# Side chain by side chain: a minibinder for a SiaC family protein

The starting design is an 80-residue helical minibinder, modelled against a SiaC family regulatory phosphoprotein domain-containing protein from Cytophagales. The target sequence may represent just one domain.

Target: MQTLIIEPSAKSPKVNFDQQTGVLELFGKSIPENAHDLYMPLLQWLDEYVQMPAPNTVFLFKLSYFNSSSTEYILEIMKRLETMHGKGHRVEVKWFHDQDDEDMEQVGADFRMMLQLPIDMVVNEDDEDELPARW

Starting design: SAEDLVRRLAELAREAARGHFGGEELDEEERELARERFRIIERMPGPPTPRGERRKARIAELALLLFQSDLADLRAREAQ

Backbone model:
């Protein structure tokens, strides 16, 4: 199946879902005016993907922020991964957060606690020499 | 308050386990979905602070969203 690539905007994340590698990536901010229109293509892609997934699936969750309307759709993504995992497929999630972003870390920990799905909490690395002021 | 919300969601969880949710009856498969999704409400982590109570409320609300989604999916398949 075709790789799903969506370029980021000021209010929507970069999407890179690749069936051949099993690497599924969300990066950036999710504050869409219409979360349904943003996320339905992702859910439709996933519904096809789960029928013939890659040998190993890793979801790279790299959102620095998401609004309440996005939560429902992020949950729908996670449910599809949980179902794959429950069927014996190799699936994991890497939930990225800045070291000083306690709220994003907590949300990831809450999802990990609620789902039968391996979720690894990963602190974002600085790709330059800057460090957050509050650590 | 977050404590009130947690208490109300725990009550919804117990009603669902007994087979009643949203004014409708749940069959045995639907009750099992409810039990699985709401299990966490019985042992929610967090300190007894306002922030800890908001976390408990969030966890309970996420459990509700997941159960509603499971229920909708199941009923859509049965209607086919």
């Amino acid at each position: 199946m075709q790789t799903l690539i969506i370029e980021p905007s000021a209010k929507s994340p970069k999407v890179n879902f690749d069936q051949q590698t099993g690497v599924l990536e969300l990066f950036g901010k999710s504050i869409p005016e219409n979360a349904h229109d943003l996320y339905m293509p992702l859910l439709q892609w996933l519904d096809e993907y789960v029928q013939m997934p890659a040998p190993n699936t890793v979801f790279l969750f790299k959102l620095s922020y998401f609004n309440s309307s996005s939560t429902e759709y992020i949950l729908e993504i996670m449910k599809r991964l949980e179902t794959m995992h429950g069927k014996g497929h190799r699936v994991e999630v890497k939930w990225f957060h800045d070291q000083d972003d306690e709220d994003m870390e907590q949300v990831g920990a809450d999802f990990r606690m609620m789902l039968q799905l391996p979720i690894d909490m990963v602190v974002n690395e600085d790709d330059e020499d800057e460090l957050p002021a509050r650590w | 308050s977050a404590e009130d919300l947690v208490r109300r969601l725990a009550e919804l969880a117990r009603e669902a386990a007994r087979g009643h949710f949203g004014g409708e009856e749940l069959d045995e498969e639907e009750r099992e979905l409810a039990r699985e999704r709401f299990r966490i409400i019985e042992r929610m982590p967090g300190p007894p602070t306002p922030r800890g109570e908001r976390r408990k409320a969030r966890i309970a609300e996420l459990a509700l969203l997941l159960f509603q989604s499971d229920l909708a999916d199941l009923r859509a398949r049965e209607a086919q």

The binder lays its third helix across the target's helices, with further contacts from its second helix and a loop. It covers a hydrophobic patch (target L75, M113, M114 and L115) flanked by charges, including target D110 on one side and target E76 and K79 on the other.

Nothing here was made or tested; all structures and binding effects are predictions. In each round, a script swaps one or two binder residues in the best design so far, called the reference. Residues belong to the binder unless marked as the target's.

## Round 1: R37Y and L62S

R37 forms a salt bridge with target E82, while L62 rests on target L75 and M114. What happens with tyrosine and serine in their places? The calculation strongly disfavors the pair, and finds no reliable pose. Losing either the charge pair or the hydrophobic contact could be responsible.

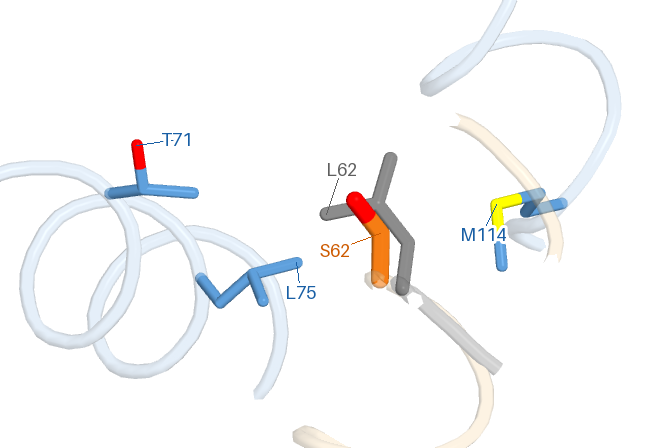
L62S laid onto the earlier pose, with the old side chain gray, the new one orange, and target T71, L75 and M114 blue. In every panel, a dashed line is a polar contact in that particular model; only those that persist from model to model count as bonds in the text.

## Round 2: R55M

Can methionine replace R55, which lies against target Q106 and pairs with target D110? This swap is heavily disfavored. M55 only grazes those residues, and although L66 and S69 add contacts, these apparently cannot make up for the lost charge pair.

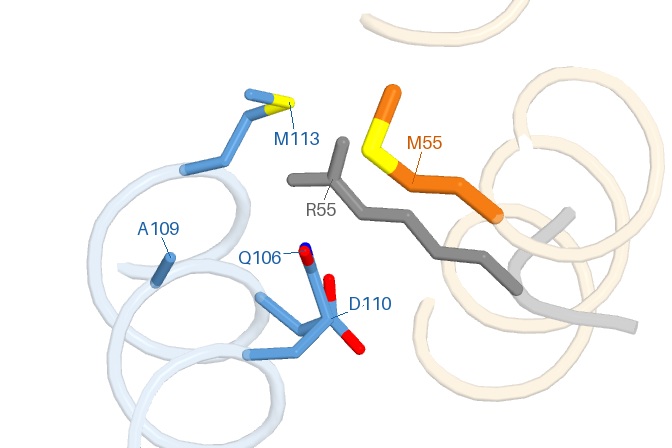
R55M with target Q106, A109, D110 and M113.

## Round 3: R58L and D70R

R58 bridges to target D110, and D70 to target K79. How do leucine at 58 and arginine at 70 fare? They are sharply disfavored, and the binder's placement becomes uncertain. Two complementary charges are gone and R70 may repel the lysine, but the effects cannot be separated.

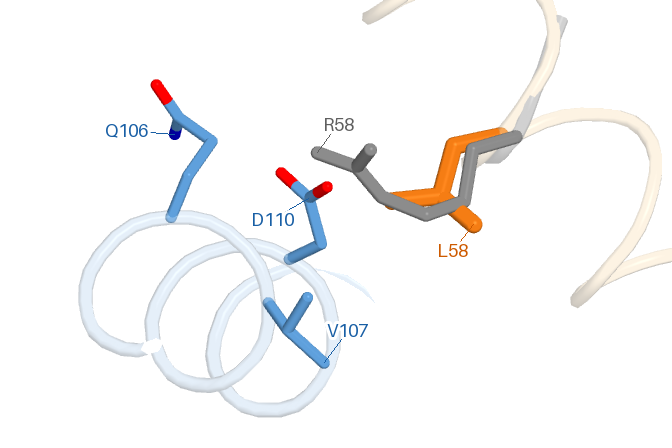
R58L laid onto the earlier pose, with target Q106, V107 and D110.

## Round 4: A72R

A72, on the third helix, has no lasting contact with the target. What does an arginine do there? The calculation favors it, and A72R joins the reference. R72 forms a salt bridge with target E76, probably because its long side chain reaches an acid beyond alanine's range.

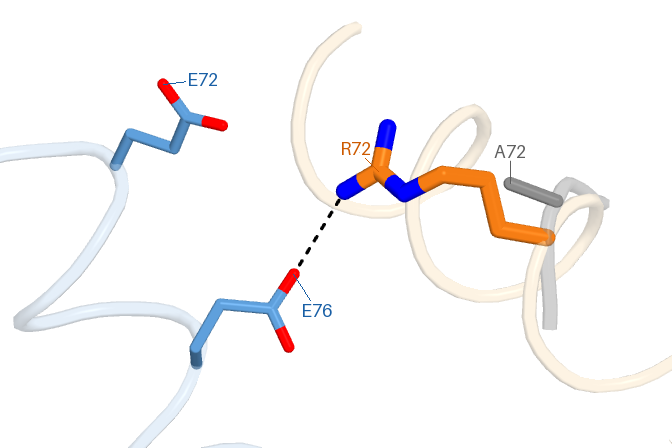
A72R with target E72 and E76.

## Round 5: I40A and R55A

In this reference, I40 on the second helix touches target M113 and M114, while R55 meets target Q106 and bridges to target D110. What if both become alanine? The result is strongly disfavored. A40 retains only target M114, and A55 loses steady contact. R51 also loses a bridge to target D103, and R58 its contact with target V107, suggesting a wider loosening.

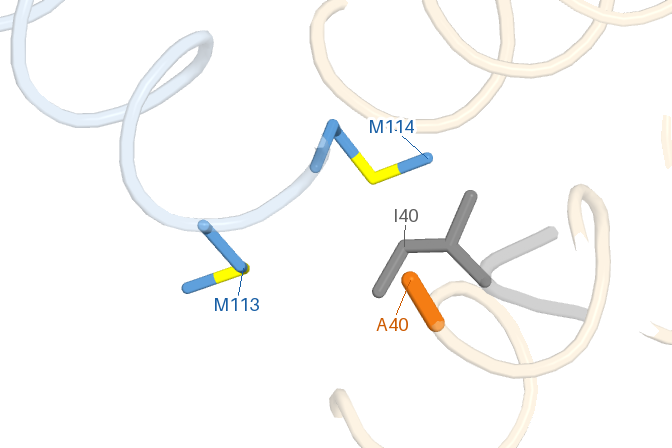
I40A with target M113 and M114.

## Round 6: D73T

Does it matter if D73, which pairs with target K79, becomes threonine? The calculation is essentially indifferent, so D73 stays. T73 hardly reaches the lysine, but the bridge may be dispensable because D70 also serves that charge.

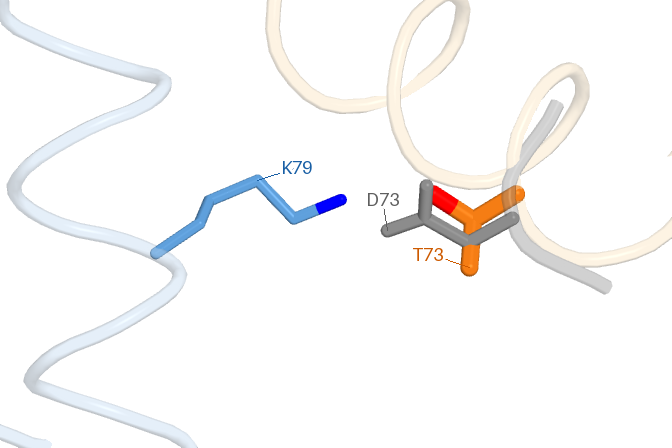
D73T with target K79.

## Round 7: R55A

What if alanine replaces only R55, the partner of target Q106 and D110? This too is disfavored by a wide margin. A55 makes no steady contact, R51 loses its bridges to target E102 and D103, and R58 leaves target V107, though L62 gains target D110. R55 seems to anchor this stretch of helix, and its loss could suffice to explain round 5.

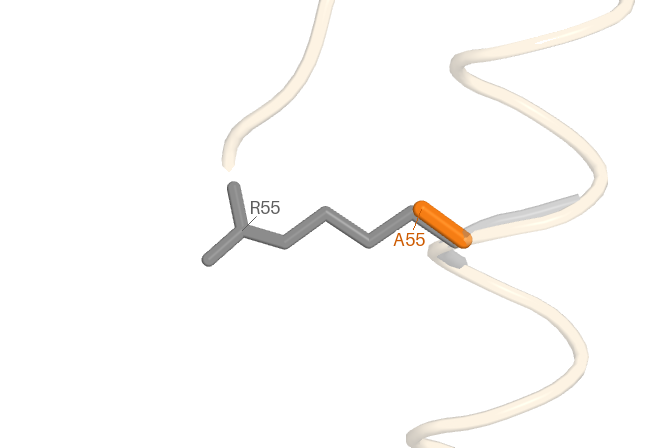
R55A, with the old binder laid onto the new pose.

## Round 8: R51Y and R55T

R51 pairs with target E102 and D103, and R55 with target D110. Can tyrosine and threonine take over? The calculation strongly disfavors them. Neither holds a contact, and R58 shifts from target V107 to target Q106. Neutral side chains probably suit this acidic stretch poorly, though each swap's share is unknown.

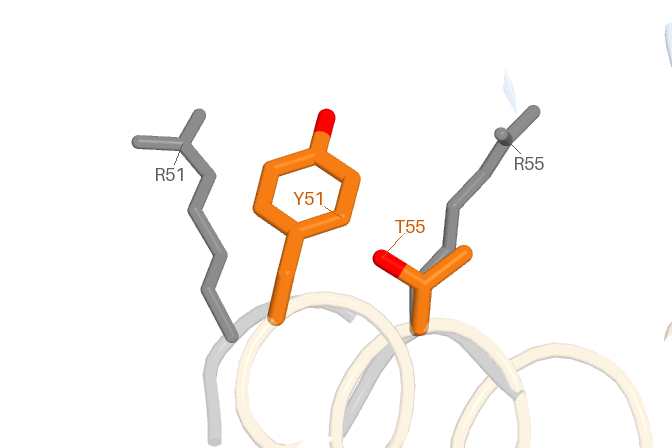
R55T and R51Y, with the old binder laid onto the new pose.

## Round 9: S69D

S69 hydrogen-bonds to target E76 and K79. How does aspartate fit between these opposite charges? It is heavily disfavored. D69 gains a salt bridge to the lysine but sits close to the glutamate, and that repulsion likely outweighs the gain.

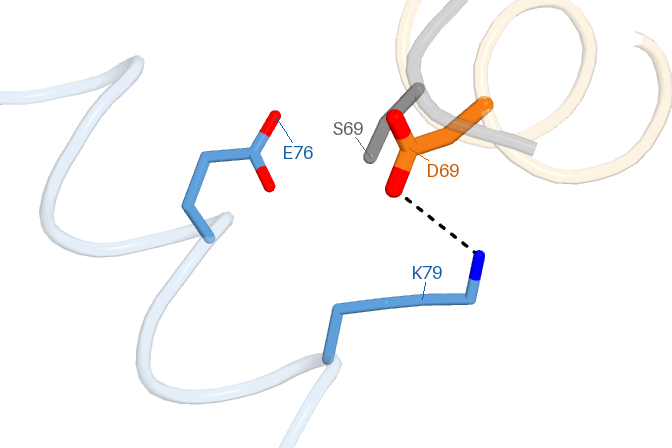
S69D with target E76 and K79.

## Round 10: L66Q and S69R

L66 nestles among target L75, K79, M114 and L115, near the bonds from S69 to target E76 and K79. What about glutamine at 66 and arginine at 69? The pair is strongly disfavored, with no dependable pose. Glutamine may be too polar for the patch, arginine too bulky for serine's place, or both.

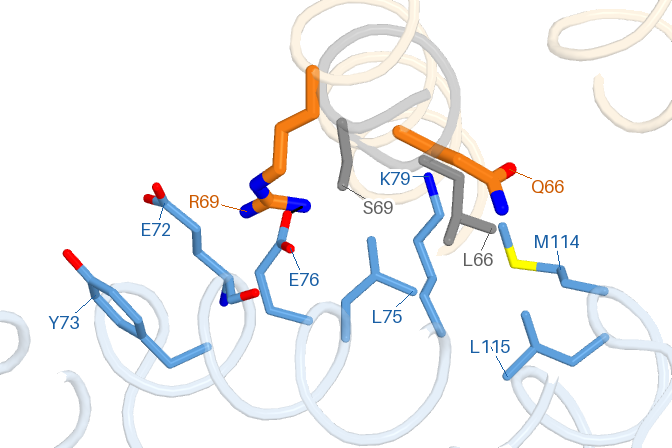
S69R and L66Q with target E72, Y73, L75, E76, K79, M114 and L115.

## Round 11: L62Y and S69N

L62 touches target L75, F111 and M114, and S69 bonds to target E76 and K79. What comes of enlarging them to tyrosine and asparagine? The calculation disfavors this sharply. Y62 keeps leucine's contacts and adds target T71, while N69 still touches target K79 but hydrogen-bonds only to target E76. Crowding by the ring or the missing bond may be the cost.

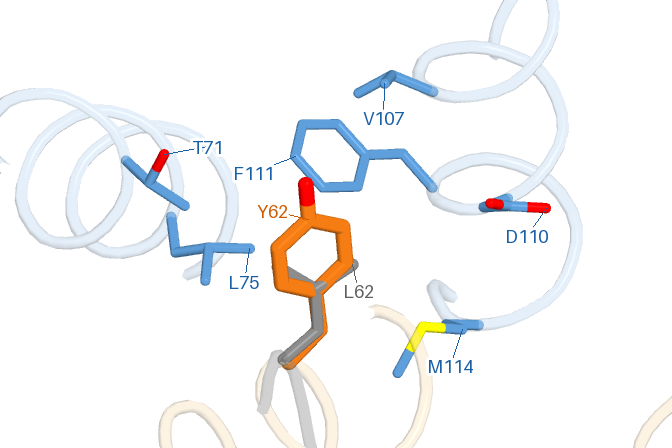
L62Y with target T71, L75, V107, D110, F111 and M114.

## Round 12: R51N and A63Y

R51 bridges to target E102 and D103, whereas A63 just brushes target M114. How do asparagine at 51 and tyrosine at 63 compare? Together they are greatly disfavored. Y63 settles against target M114 and E36 gains a hydrogen bond to target Q116, but N51 has no stable partner. The lost bridges are a plausible cause, although the tyrosine could contribute.

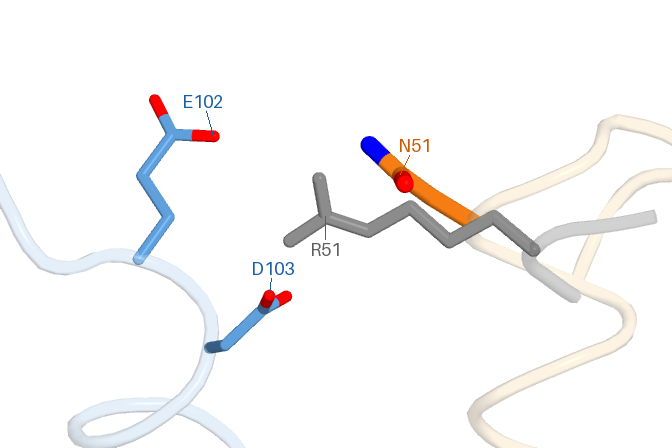
R51N with target E102 and D103.

## Round 13: I40Q

I40 leans on target M113 and M114. What does polar glutamine change? It is neither favored nor disfavored to any clear degree, and I40 remains. Q40 keeps the contact with target M114, and L62 picks up target D110. Position 40 may be exposed enough to accept a polar tip.

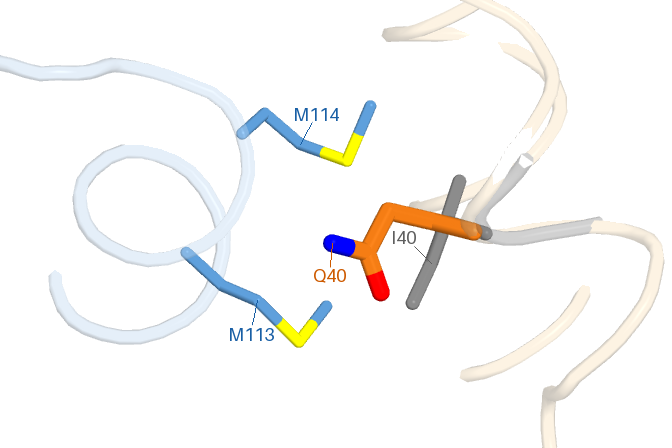
I40Q with target M113 and M114.

## Round 14: L62D

Can aspartate stand in for L62 against target L75, F111 and M114? The calculation heavily disfavors it and cannot place the binder with confidence. Burying a charge among nonpolar groups is the likely problem, consistent with the outcome when polar serine sat here in round 1.

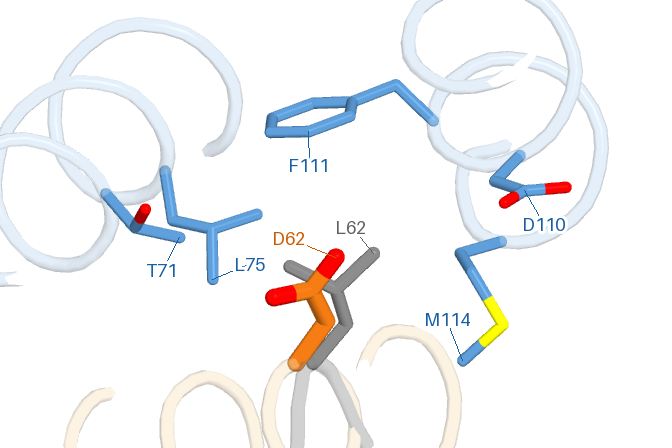
L62D laid onto the earlier pose, with target T71, L75, D110, F111 and M114.

## Round 15: I40E

What about a charge in place of I40, beside target M113 and M114? Glutamate comes out roughly level with the reference and is not kept. E40 touches both methionines, and L62 again adds target D110. Perhaps glutamate's carbon chain supplies the contact while its charge stays in water.

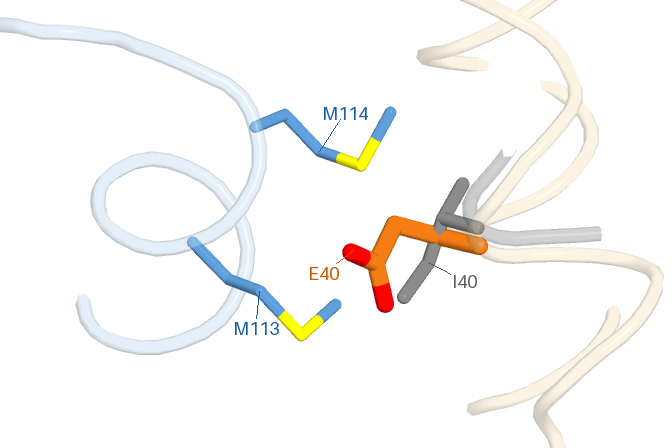
I40E with target M113 and M114.

## Round 16: R37K and R55Y

R37 pairs with target E82, and R55 with target D110. What follows when they become lysine and tyrosine? The variant is strongly disfavored, and no convincing pose emerges. Lysine preserves the charge at 37, so earlier rounds make the loss of R55 the likelier cause, without clearing R37K.

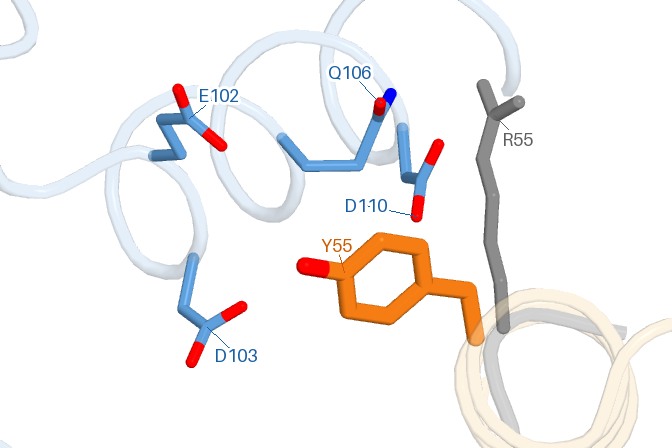
R55Y laid onto the earlier pose, with target E102, D103, Q106 and D110.

## Round 17: D70V

D70 forms a salt bridge with target K79. Will valine serve there? The calculation disfavors it by a large margin. V70 touches the lysine but cannot balance its charge. Set beside round 6, this suggests that D70 matters more than D73.

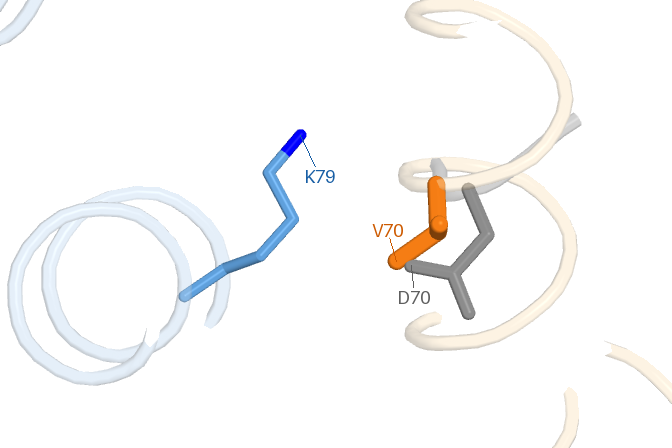
D70V with target K79.

## Round 18: R58E and I59Y

R58 touches target V107 and bridges to target D110, while I59 lies on target D110 and M113. How do glutamate and tyrosine fare in their places? The combination is sharply disfavored. Y59 adds target M114, but E58 has no lasting contact and R51 loses target D103. Reversing a charge beside an acidic surface probably hurts, though neither swap is tried alone.

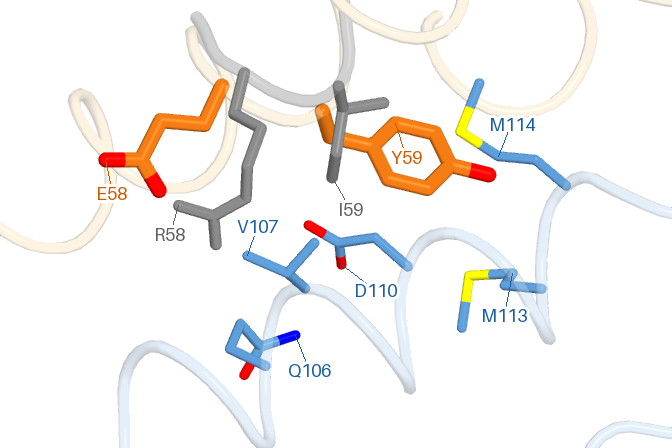
I59Y and R58E with target Q106, V107, D110, M113 and M114.

## Round 19: E25P and L62I

E25 sits in a loop without steady target contact, and L62 rests on target L75, F111 and M114. What do proline and isoleucine bring? The calculation favors the pair, and both enter the reference. I62 keeps those contacts and adds target D110, while P25 remains unengaged. Isoleucine may fit more snugly, or proline may stiffen the loop; the contacts do not settle which.

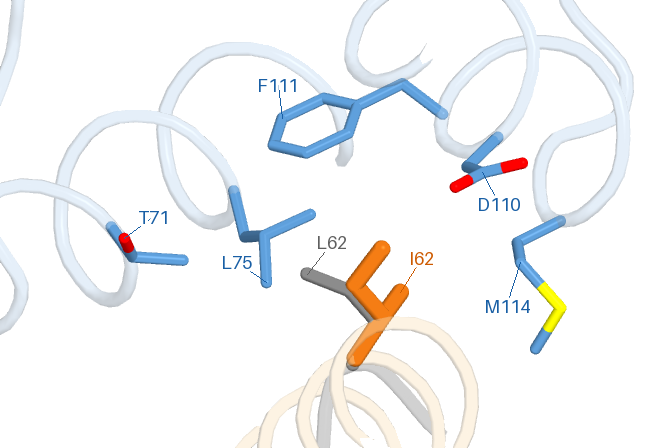
L62I with target T71, L75, D110, F111 and M114.

## The design with E25P, L62I and A72R

The best design overall comes from round 19. The calculation strongly favors it over the start and predicts its interface confidently, with R72 bridging to both target E72 and target E76.

Final design: SAEDLVRRLAELAREAARGHFGGEPLDEEERELARERFRIIERMPGPPTPRGERRKARIAEIALLLFQSDLRDLRAREAQ

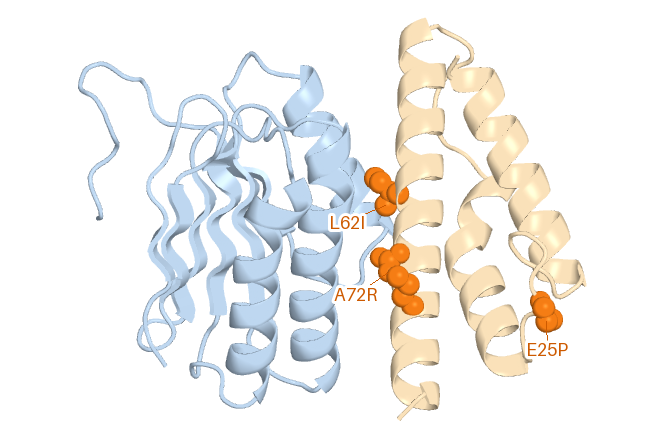
The final complex, with the target pale blue, the binder pale orange, and the side chains from E25P, L62I and A72R as orange spheres.

## What this target wants from a binder

The predictions favor a helix with a nonpolar center and matched charges on either side. At one end, they favor arginines at 51, 55 and 58, facing target E102, D103 and D110. The evidence is firmest for R55, since R51 and R58 change only in paired swaps.

In the center, they favor aliphatic side chains over target L75, F111, M114 and L115: isoleucine or leucine at 62 and, less certainly, leucine at 66. At the other end, the preferred set is a small, neutral serine at 69, aspartate at 70 for target K79, and arginine at 72 for target E72 and E76. Position 40 tolerates glutamine or glutamate, and 73 tolerates threonine.

For predicted binding, avoid removing the charge at 55 or 70, burying an acid at 62, or placing one at 69 beside target E76. Extra contacts alone are a poor guide: tyrosines at 59, 62 and 63 each touch more of the target, yet all belong to strongly disfavored pairs.